The target is the ribosomal processing cysteine protease Prp from Thermotogota. Its site is a mostly helical surface, with hydrophobic patches around a histidine and charged residues at the edges.

Target sequence: MICCTVFRTATGYRGFEVTGHAGMARKGKDVLCAAVSILTTHTAMTIQEELGKKGTGKQTAGYFRFEITDTDETTDMLFRAFLKRMIGLSEEYPRKIKVEVKT

Starting binder, a 69-residue minibinder with three helices: SKVEDLLKRLEKLLKPASPSEDLREYQLALIKQFEEAREDTDEEDFYKIAKEVYKTIKFFAEILKRSKE

Predicted complex (target, then binder):
């Protein structure tokens, strides 16, 4: 199961932590794991490389954590879009993905 | 097919995005891995998941475009 936690503060969303594996197919052929990897990586890269926000976190097999402190309206919109799509996937695959928001 | 059309649109969205050649190649490699999963995935499931990926990348591109003005 993939577990996604999105971090929220009073001023908006500031990061995420994604752990685990979907178990939808063979290792290396799991479309759901591949999609989550794209979504997490693209979100982090967009914020750091396109918006110039320095992020902190860790990425290893089955684990991806990314957080920023310099949040603004644009970063909040990107994290909200990430969260919305992860929720959409969890609704389609409730035994494969779980999504939580932590304040 | 609708899956092939969606995958082409994903590739097109990624063309102008990366600030460095290494990061662009990494993003494209992730997309290729995703496309390769098509062989072992039900077409309906693949389309649903690919659509969510596309929506995210497209929205990010639109937000970046507005933020740079």
């Amino acid at each position: 199961m993939i577990c996604c936690t999105v971090f929220r503060t009073a001023t908006g969303y500031r990061g995420f932590e994604v752990t685990g594996h979907a178990g939808m197919a063979r290792k290396g052929k799991d479309v759901l794991c591949a999609a989550v990897s794209i979504l997490t990586t693209h979100t982090a890269m967009t914020i750091q490389e396109e918006l110039g926000k320095k992020g902190t976190g860790k990425q290893t097999a089955g684990y991806f954590r990314f957080e920023i402190t310099d949040t603004d309206e644009t970063t909040d919109m990107l994290f909200r879009a990430f969260l919305k799509r992860m929720i959409g996937l969890s609704e389609e695959y409730p035994r494969k993905i779980k999504v939580e928001v932590k304040t | 097919s609708k899956v092939e059309d969606l995958l082409k649109r994903l590739e097109k969205l990624l063309k102008p995005a990366s600030p460095s050649e290494d990061l662009r190649e990494y993003q494209l490699a992730l997309i290729k891995q995703f496309e390769e999963a098509r062989e072992d995935t039900d077409e309906e499931d693949f389309y649903k998941i690919a659509k969510e990926v596309y929506k995210t990348i497209k929205f990010f591109a639109e937000i970046l475009k507005r933020s740079k003005e």

Every structure and effect described here comes from computer prediction, not measurement. Substitutions are always in the binder, and the residues they contact belong to the target.

## Trial 1

Problem: Binder Ile31 grazes Ile38, Ile57 rests on His42, and Phe60 covers His42, Thr43, Thr46, Leu78 and Ala81. Would p.Ile31Thr, p.Ile57Val and p.Phe60Asn be expected to raise or lower binding?

Solution: Neither, most likely, so the starting design remains the running best. Val57 still meets His42. Asn60 covers less surface but hydrogen-bonds to His42, which may compensate.

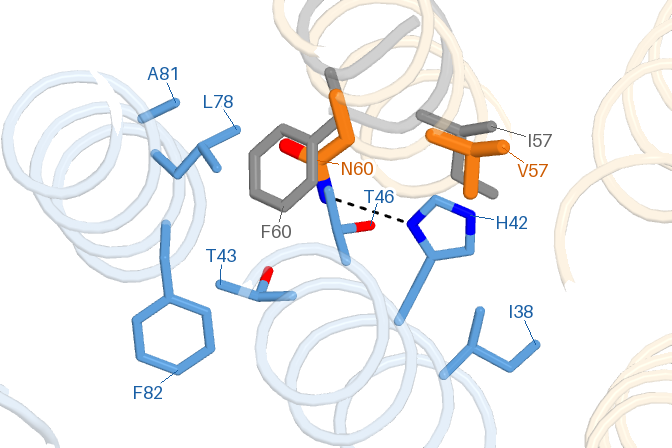
Substitutions p.Phe60Asn and p.Ile57Val near target His42 and Leu78, with old side chains gray, new ones orange and target residues blue. Here and below, any dashes link polar atoms that lie close in one sampled model; only those that persist from model to model count as bonds in the text.

## Trial 2

Problem: Binder Val53 touches Ala35, Lys55 lies against the like-charged Arg85, and Phe60 spans His42 to Ala81. What affinity change is expected from p.Val53Ile, p.Lys55Gln and p.Phe60Leu?

Solution: None to speak of, and the running best stands. Ile53 adds Ile38 and Gln55 removes a charge repulsion, but Leu60 keeps only Thr43 and Leu78. Gains and losses may cancel.

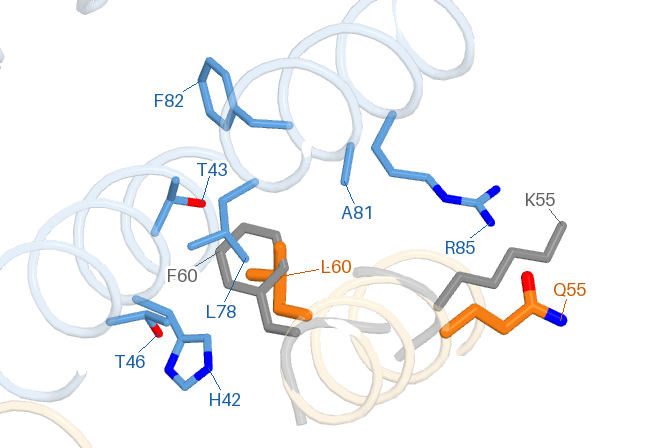
Substitutions p.Phe60Leu and p.Lys55Gln with target Thr43, Leu78 and Arg85.

## Trial 3

Problem: Binder Ala17 brushes Glu50, Asp22 has no steady partner, and Lys48 forms a salt bridge with Glu92. Are p.Ala17Ser, p.Asp22Ser and p.Lys48Arg bad news for binding?

Solution: No, predicted binding rises, and this becomes the running best. Ser17 hydrogen-bonds to Glu50, while Arg48 keeps the salt bridge and hydrogen-bonds to Tyr93, which binder Asp45 releases. Either new partnership could contribute.

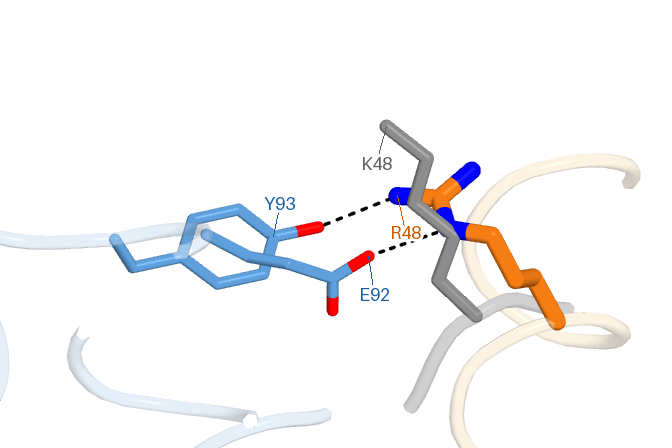
Substitution p.Lys48Arg with target Glu92 and Tyr93.

## Trial 4

Problem: Binder Leu30 lies on Ser37, Ile38 and Thr41, Gln33 hydrogen-bonds to Ser37, and Leu64 meets Thr46, Glu50 and Leu51. Do p.Leu30Thr, p.Gln33Phe and p.Leu64Phe compromise binding?

Solution: Yes, severely in the prediction, so they are dropped. The binder shifts, Thr30 keeps only Ile38, Phe64 only Glu50, and Phe33 finds no steady partner. Losing both packing and the Ser37 bond is a plausible cause.

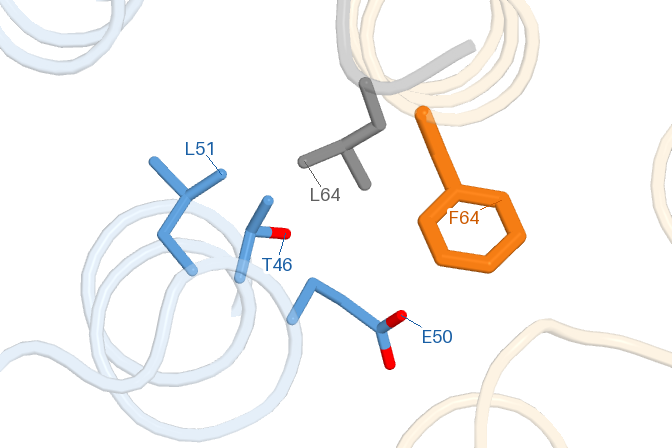
Substitution p.Leu64Phe with target Thr46, Glu50 and Leu51.

## Trial 5

Problem: Binder Leu30 contacts Ser37, Ile38 and Thr41, Phe60 covers the patch around His42 and Leu78, and Ile63 touches Met77 and Leu78. Will the target be bound less tightly after p.Leu30Lys, p.Phe60Asn and p.Ile63Val?

Solution: No, more tightly by prediction, and all are carried forward. Lys30 hydrogen-bonds to Ser37, Asn60 to His42, and Val63 keeps Leu78. Binder Ser20 also gains hydrogen bonds to Glu50. Better polar pairing may explain the gain, though no substitution can be credited alone.

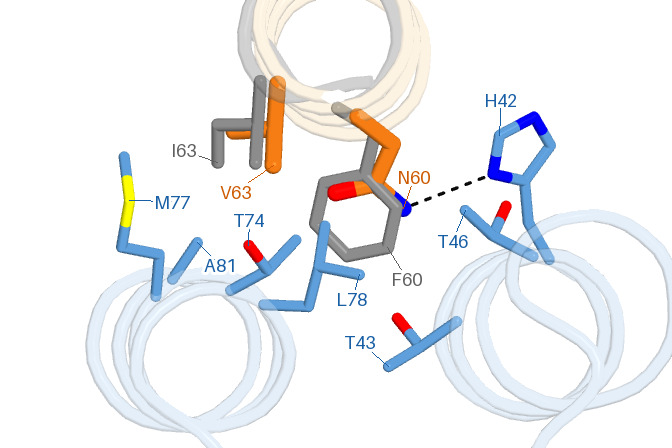
Substitutions p.Phe60Asn and p.Ile63Val with target His42, Met77 and Leu78.

## Trial 6

Problem: Binder Leu64 sits against Glu50 and Leu51. Relative to the running best, would p.Leu64Ile be expected to raise or lower binding?

Solution: It would likely leave binding unchanged, and Leu64 stays. Ile64 keeps those partners and adds Thr46, suggesting that a similarly sized aliphatic group serves equally well.

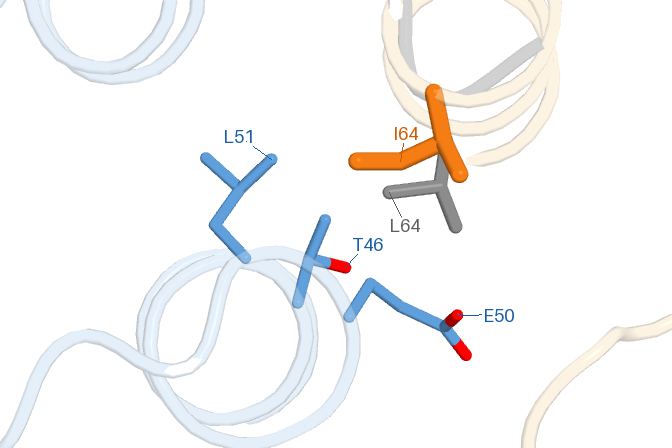
Substitution p.Leu64Ile with target Thr46, Glu50 and Leu51.

## Trial 7

Problem: Binder Ile49 nestles among Met24, Val31, Leu32 and Tyr93. Glu52 pairs with Arg85 and touches Leu89, and Phe59 lies on Met77 and Ala81. What affinity change is expected from p.Ile49Tyr, p.Glu52Asp and p.Phe59Tyr?

Solution: A large predicted decrease, so none is kept. Tyr49 trades Met24 for Leu89, and Tyr59 loses Met77. Asp52 retains the salt bridge but sits near the like-charged Glu92. That repulsion, or hydroxyls entering hydrophobic patches, could be responsible.

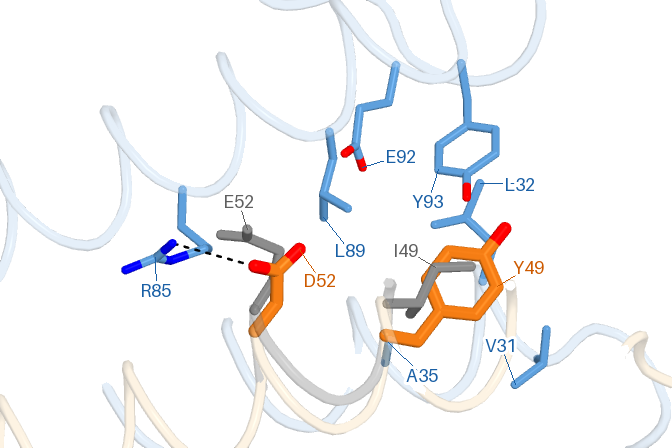
Substitutions p.Ile49Tyr and p.Glu52Asp with target Leu32, Arg85, Glu92 and Tyr93.

## Trial 8

Problem: Binder Asn60 hydrogen-bonds to His42 and touches Leu78. Is p.Asn60Trp bad news for binding?

Solution: Yes, modelled binding suffers badly, and Asn60 stays. Trp60 adds Leu39 and Thr43 but loses the hydrogen bond, and binder Ser20 releases Glu50. Since phenylalanine and leucine are tolerated here, excess bulk is a likelier cause than hydrophobicity.

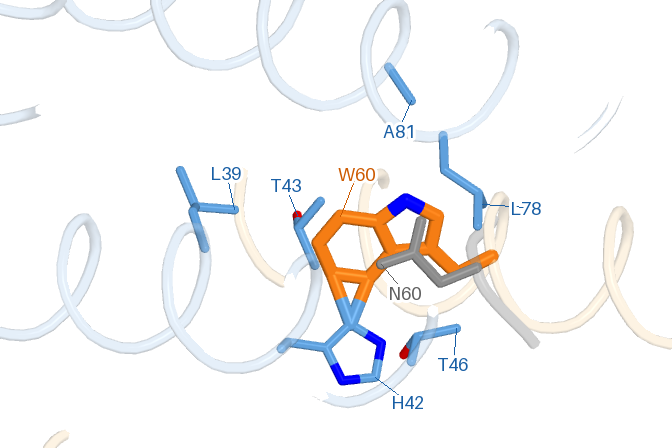
Substitution p.Asn60Trp with target Leu39, His42, Thr43 and Leu78.

## Trial 9

Problem: Binder Leu23 touches Met45 and Glu50, Asp40 pairs with Arg26 and touches Lys29, and Ile57 rests on His42. Do p.Leu23Val, p.Asp40Glu and p.Ile57Ser compromise binding?

Solution: Yes, by prediction, and they are set aside. Val23 trades Glu50 for Glu49, Glu40 keeps the salt bridge, and Ser57 hydrogen-bonds to His42. Reduced hydrophobic bulk, or binder Ser20 losing its bonds to Glu50, may outweigh that new bond.

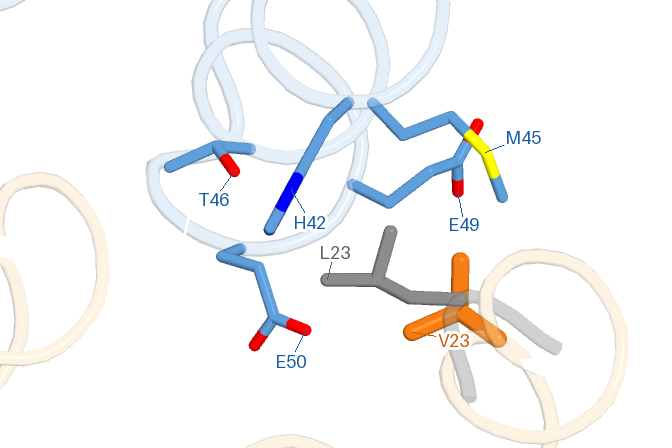
Substitution p.Leu23Val with target Met45, Glu49 and Glu50.

## Trial 10

Problem: Binder Ser18, in the loop after the first helix, makes no lasting contact. Will the target be bound less tightly after p.Ser18Leu?

Solution: No, predicted binding tightens, giving a new running best. Leu18 settles on His42 and Met45, and binder Ser17 now hydrogen-bonds to His42. Leucine probably helps by burying hydrophobic surface that serine leaves uncovered.

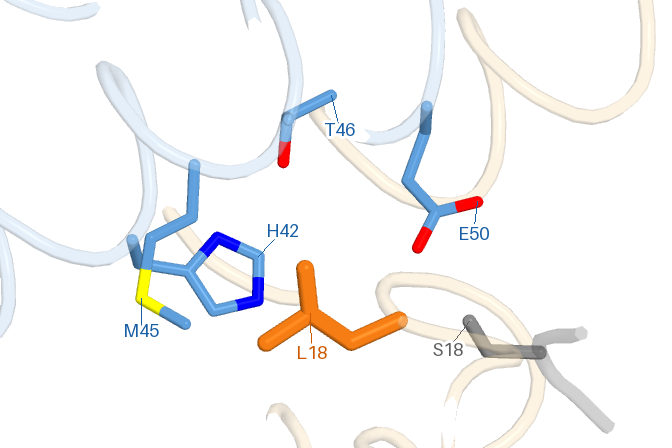
Substitution p.Ser18Leu with target His42 and Met45, the old binder laid onto the new pose.

## Trial 11

Problem: Binder Phe34 lies on Val31, Ala34, Ala35 and Ile38. Would p.Phe34Asp be expected to raise or lower binding?

Solution: Lower it greatly, most likely, and Phe34 stays. The binder can no longer be placed reliably, so its new contacts are unknown. A small charged group is presumably a poor substitute for a ring on this nonpolar patch.

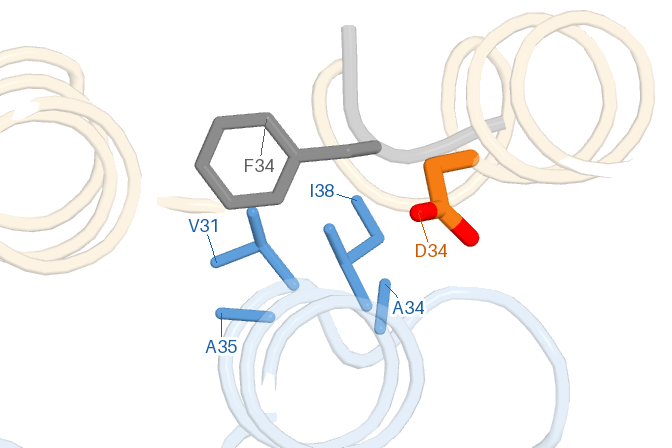
Substitution p.Phe34Asp with target Val31, Ala34, Ala35 and Ile38.

## Trial 12

Problem: Binder Gln27 hydrogen-bonds to Thr41 and leans on His42 and Met45. What affinity change is expected from p.Gln27Leu?

Solution: A predicted decrease, so Gln27 stays. Leu27 has the same neighbors but cannot form the hydrogen bond, and binder Ser17 and Leu18 lose their hold around His42. The amide may help position that loop.

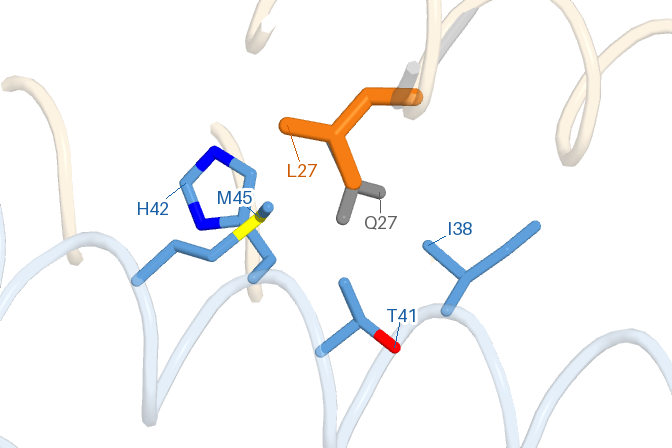
Substitution p.Gln27Leu with target Thr41, His42 and Met45.

## Trial 13

Problem: Binder Glu36 grazes Lys29, Asp45 hydrogen-bonds to Tyr93, and Glu52 pairs with Arg85 and touches Leu89. Are p.Glu36Gln, p.Asp45Glu and p.Glu52Val bad news for binding?

Solution: No, the prediction is neutral, and the running best stands. Glu45 keeps the Tyr93 bond, and Val52 packs against Arg85 and Leu89. The salt bridge appears dispensable when such packing replaces it.

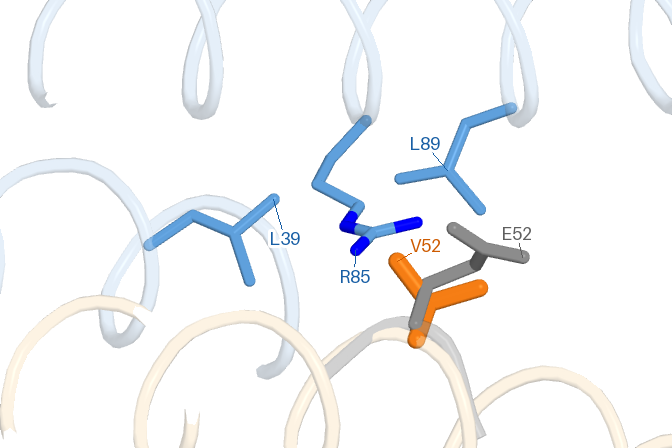
Substitution p.Glu52Val with target Arg85 and Leu89.

## Trial 14

Problem: Binder Tyr26 lies on Thr41 and Met45, Gln33 currently has no steady partner, and Asp45 hydrogen-bonds to Tyr93. Do p.Tyr26Phe, p.Gln33Met and p.Asp45Ala compromise binding?

Solution: Yes, heavily in the prediction, and they are discarded. Phe26 keeps its partners, Met33 finds none, and Ala45 hardly reaches Tyr93. Binder Arg48 also loses Tyr93, and binder Leu18 loses His42. These changes do not clearly explain so large a drop.

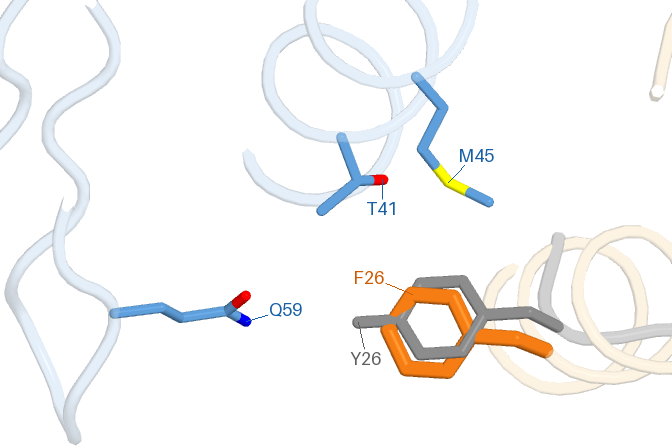
Substitution p.Tyr26Phe with target Thr41, Met45 and Gln59.

## Trial 15

Problem: Binder Arg66 only skims Met77. Will the target be bound less tightly after p.Arg66Gln?

Solution: No, about equally tightly by prediction, and Arg66 stays. Gln66 makes no steady contact, so this position probably contributes little.

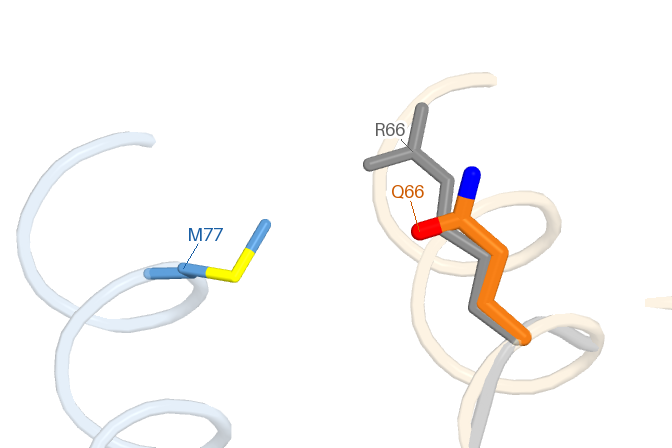
Substitution p.Arg66Gln with target Met77.

## Trial 16

Problem: Binder Asp45 both packs against and hydrogen-bonds to Tyr93. Would p.Asp45Ile be expected to raise or lower binding?

Solution: Neither, most likely, and Asp45 stays. Ile45 scarcely meets Tyr93, and binder Arg48 lets go of it too. These bonds seem optional, so their loss alone is unlikely to explain Trial 14.

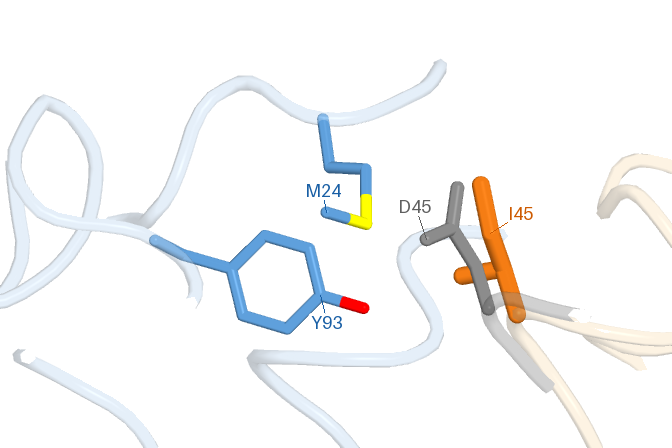
Substitution p.Asp45Ile with target Met24 and Tyr93.

## Trial 17

Problem: Binder Lys30 hydrogen-bonds to Ser37 and touches Thr41, Glu52 engages Arg85 and Leu89, and Leu64 meets Glu50. What affinity change is expected from p.Lys30Met, p.Glu52Ala and p.Leu64Gln?

Solution: A large predicted decrease, and none is kept. Met30 touches only Ile38 and Ala52 only Leu89, while Gln64 hydrogen-bonds to Glu50. Binder Ser17 and Leu18 also lose their contacts. The combined losses probably outweigh the new bond.

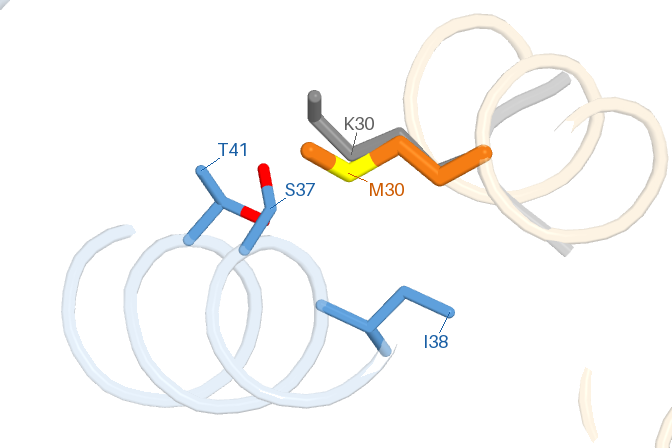
Substitution p.Lys30Met with target Ser37, Ile38 and Thr41.

## Trial 18

Problem: Binder Glu39 and Asp40 graze Lys29, and Ile57 rests on His42. Are p.Glu39Gln, p.Asp40Ser and p.Ile57Val bad news for binding?

Solution: Yes, predicted binding suffers, and they are dropped. Ser40 hydrogen-bonds to the Lys29 backbone and Val57 keeps His42, but binder Ser17 and Leu18 lose His42. That loss, or removing negative charge near Lys29, may be the cause.

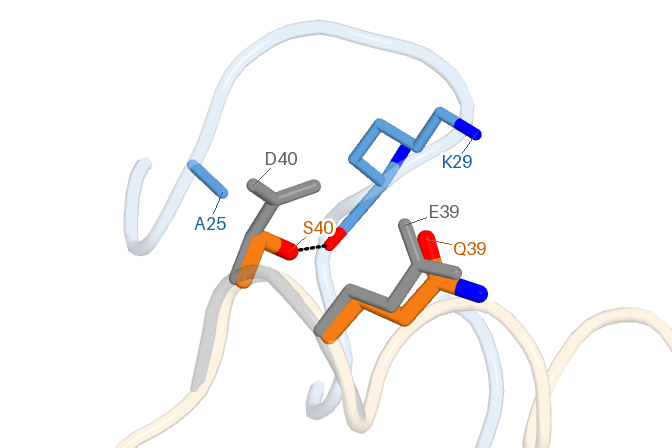
Substitutions p.Asp40Ser and p.Glu39Gln with target Ala25 and Lys29.

## What the target wants

The best design overall comes from Trial 10 and is predicted to bind far better than the start, with a confidently modelled interface. It carries p.Ala17Ser, p.Ser18Leu, p.Asp22Ser, p.Leu30Lys, p.Lys48Arg, p.Phe60Asn and p.Ile63Val.

Final sequence: SKVEDLLKRLEKLLKPSLPSESLREYQLAKIKQFEEAREDTDEEDFYRIAKEVYKTIKFNAEVLKRSKE

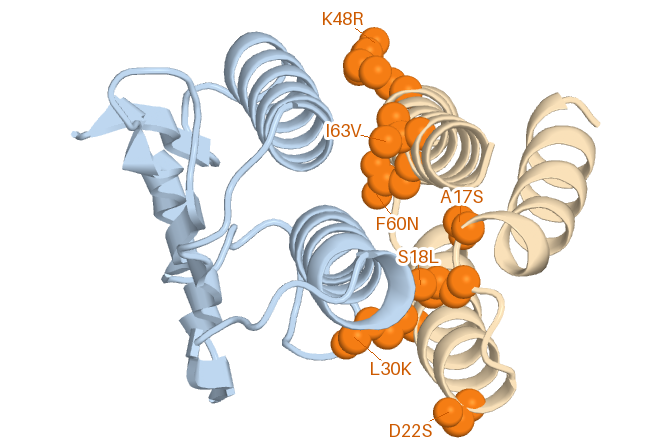
The whole final complex, with the target pale blue, the binder pale orange and side chains that differ from the start as orange spheres.

The predictions favor hydrophobic anchors, most clearly binder Phe34 on the patch from Val31 to Ile38 and binder Leu18 on His42 and Met45. They also favor hydrogen bonding from binder Gln27 to Thr41. Binder Ser17 and Asn60 bonding to His42, Lys30 to Ser37, and Arg48 pairing with Glu92 belong to the favored design, though each arrives with other substitutions. Binder position 64 accepts leucine or isoleucine, and positions 45 and 66 appear more forgiving.

The predictions argue against aspartate at binder position 34, tryptophan at 60, leucine at 27, and changes that pull the binder's Leu18 loop away from target His42.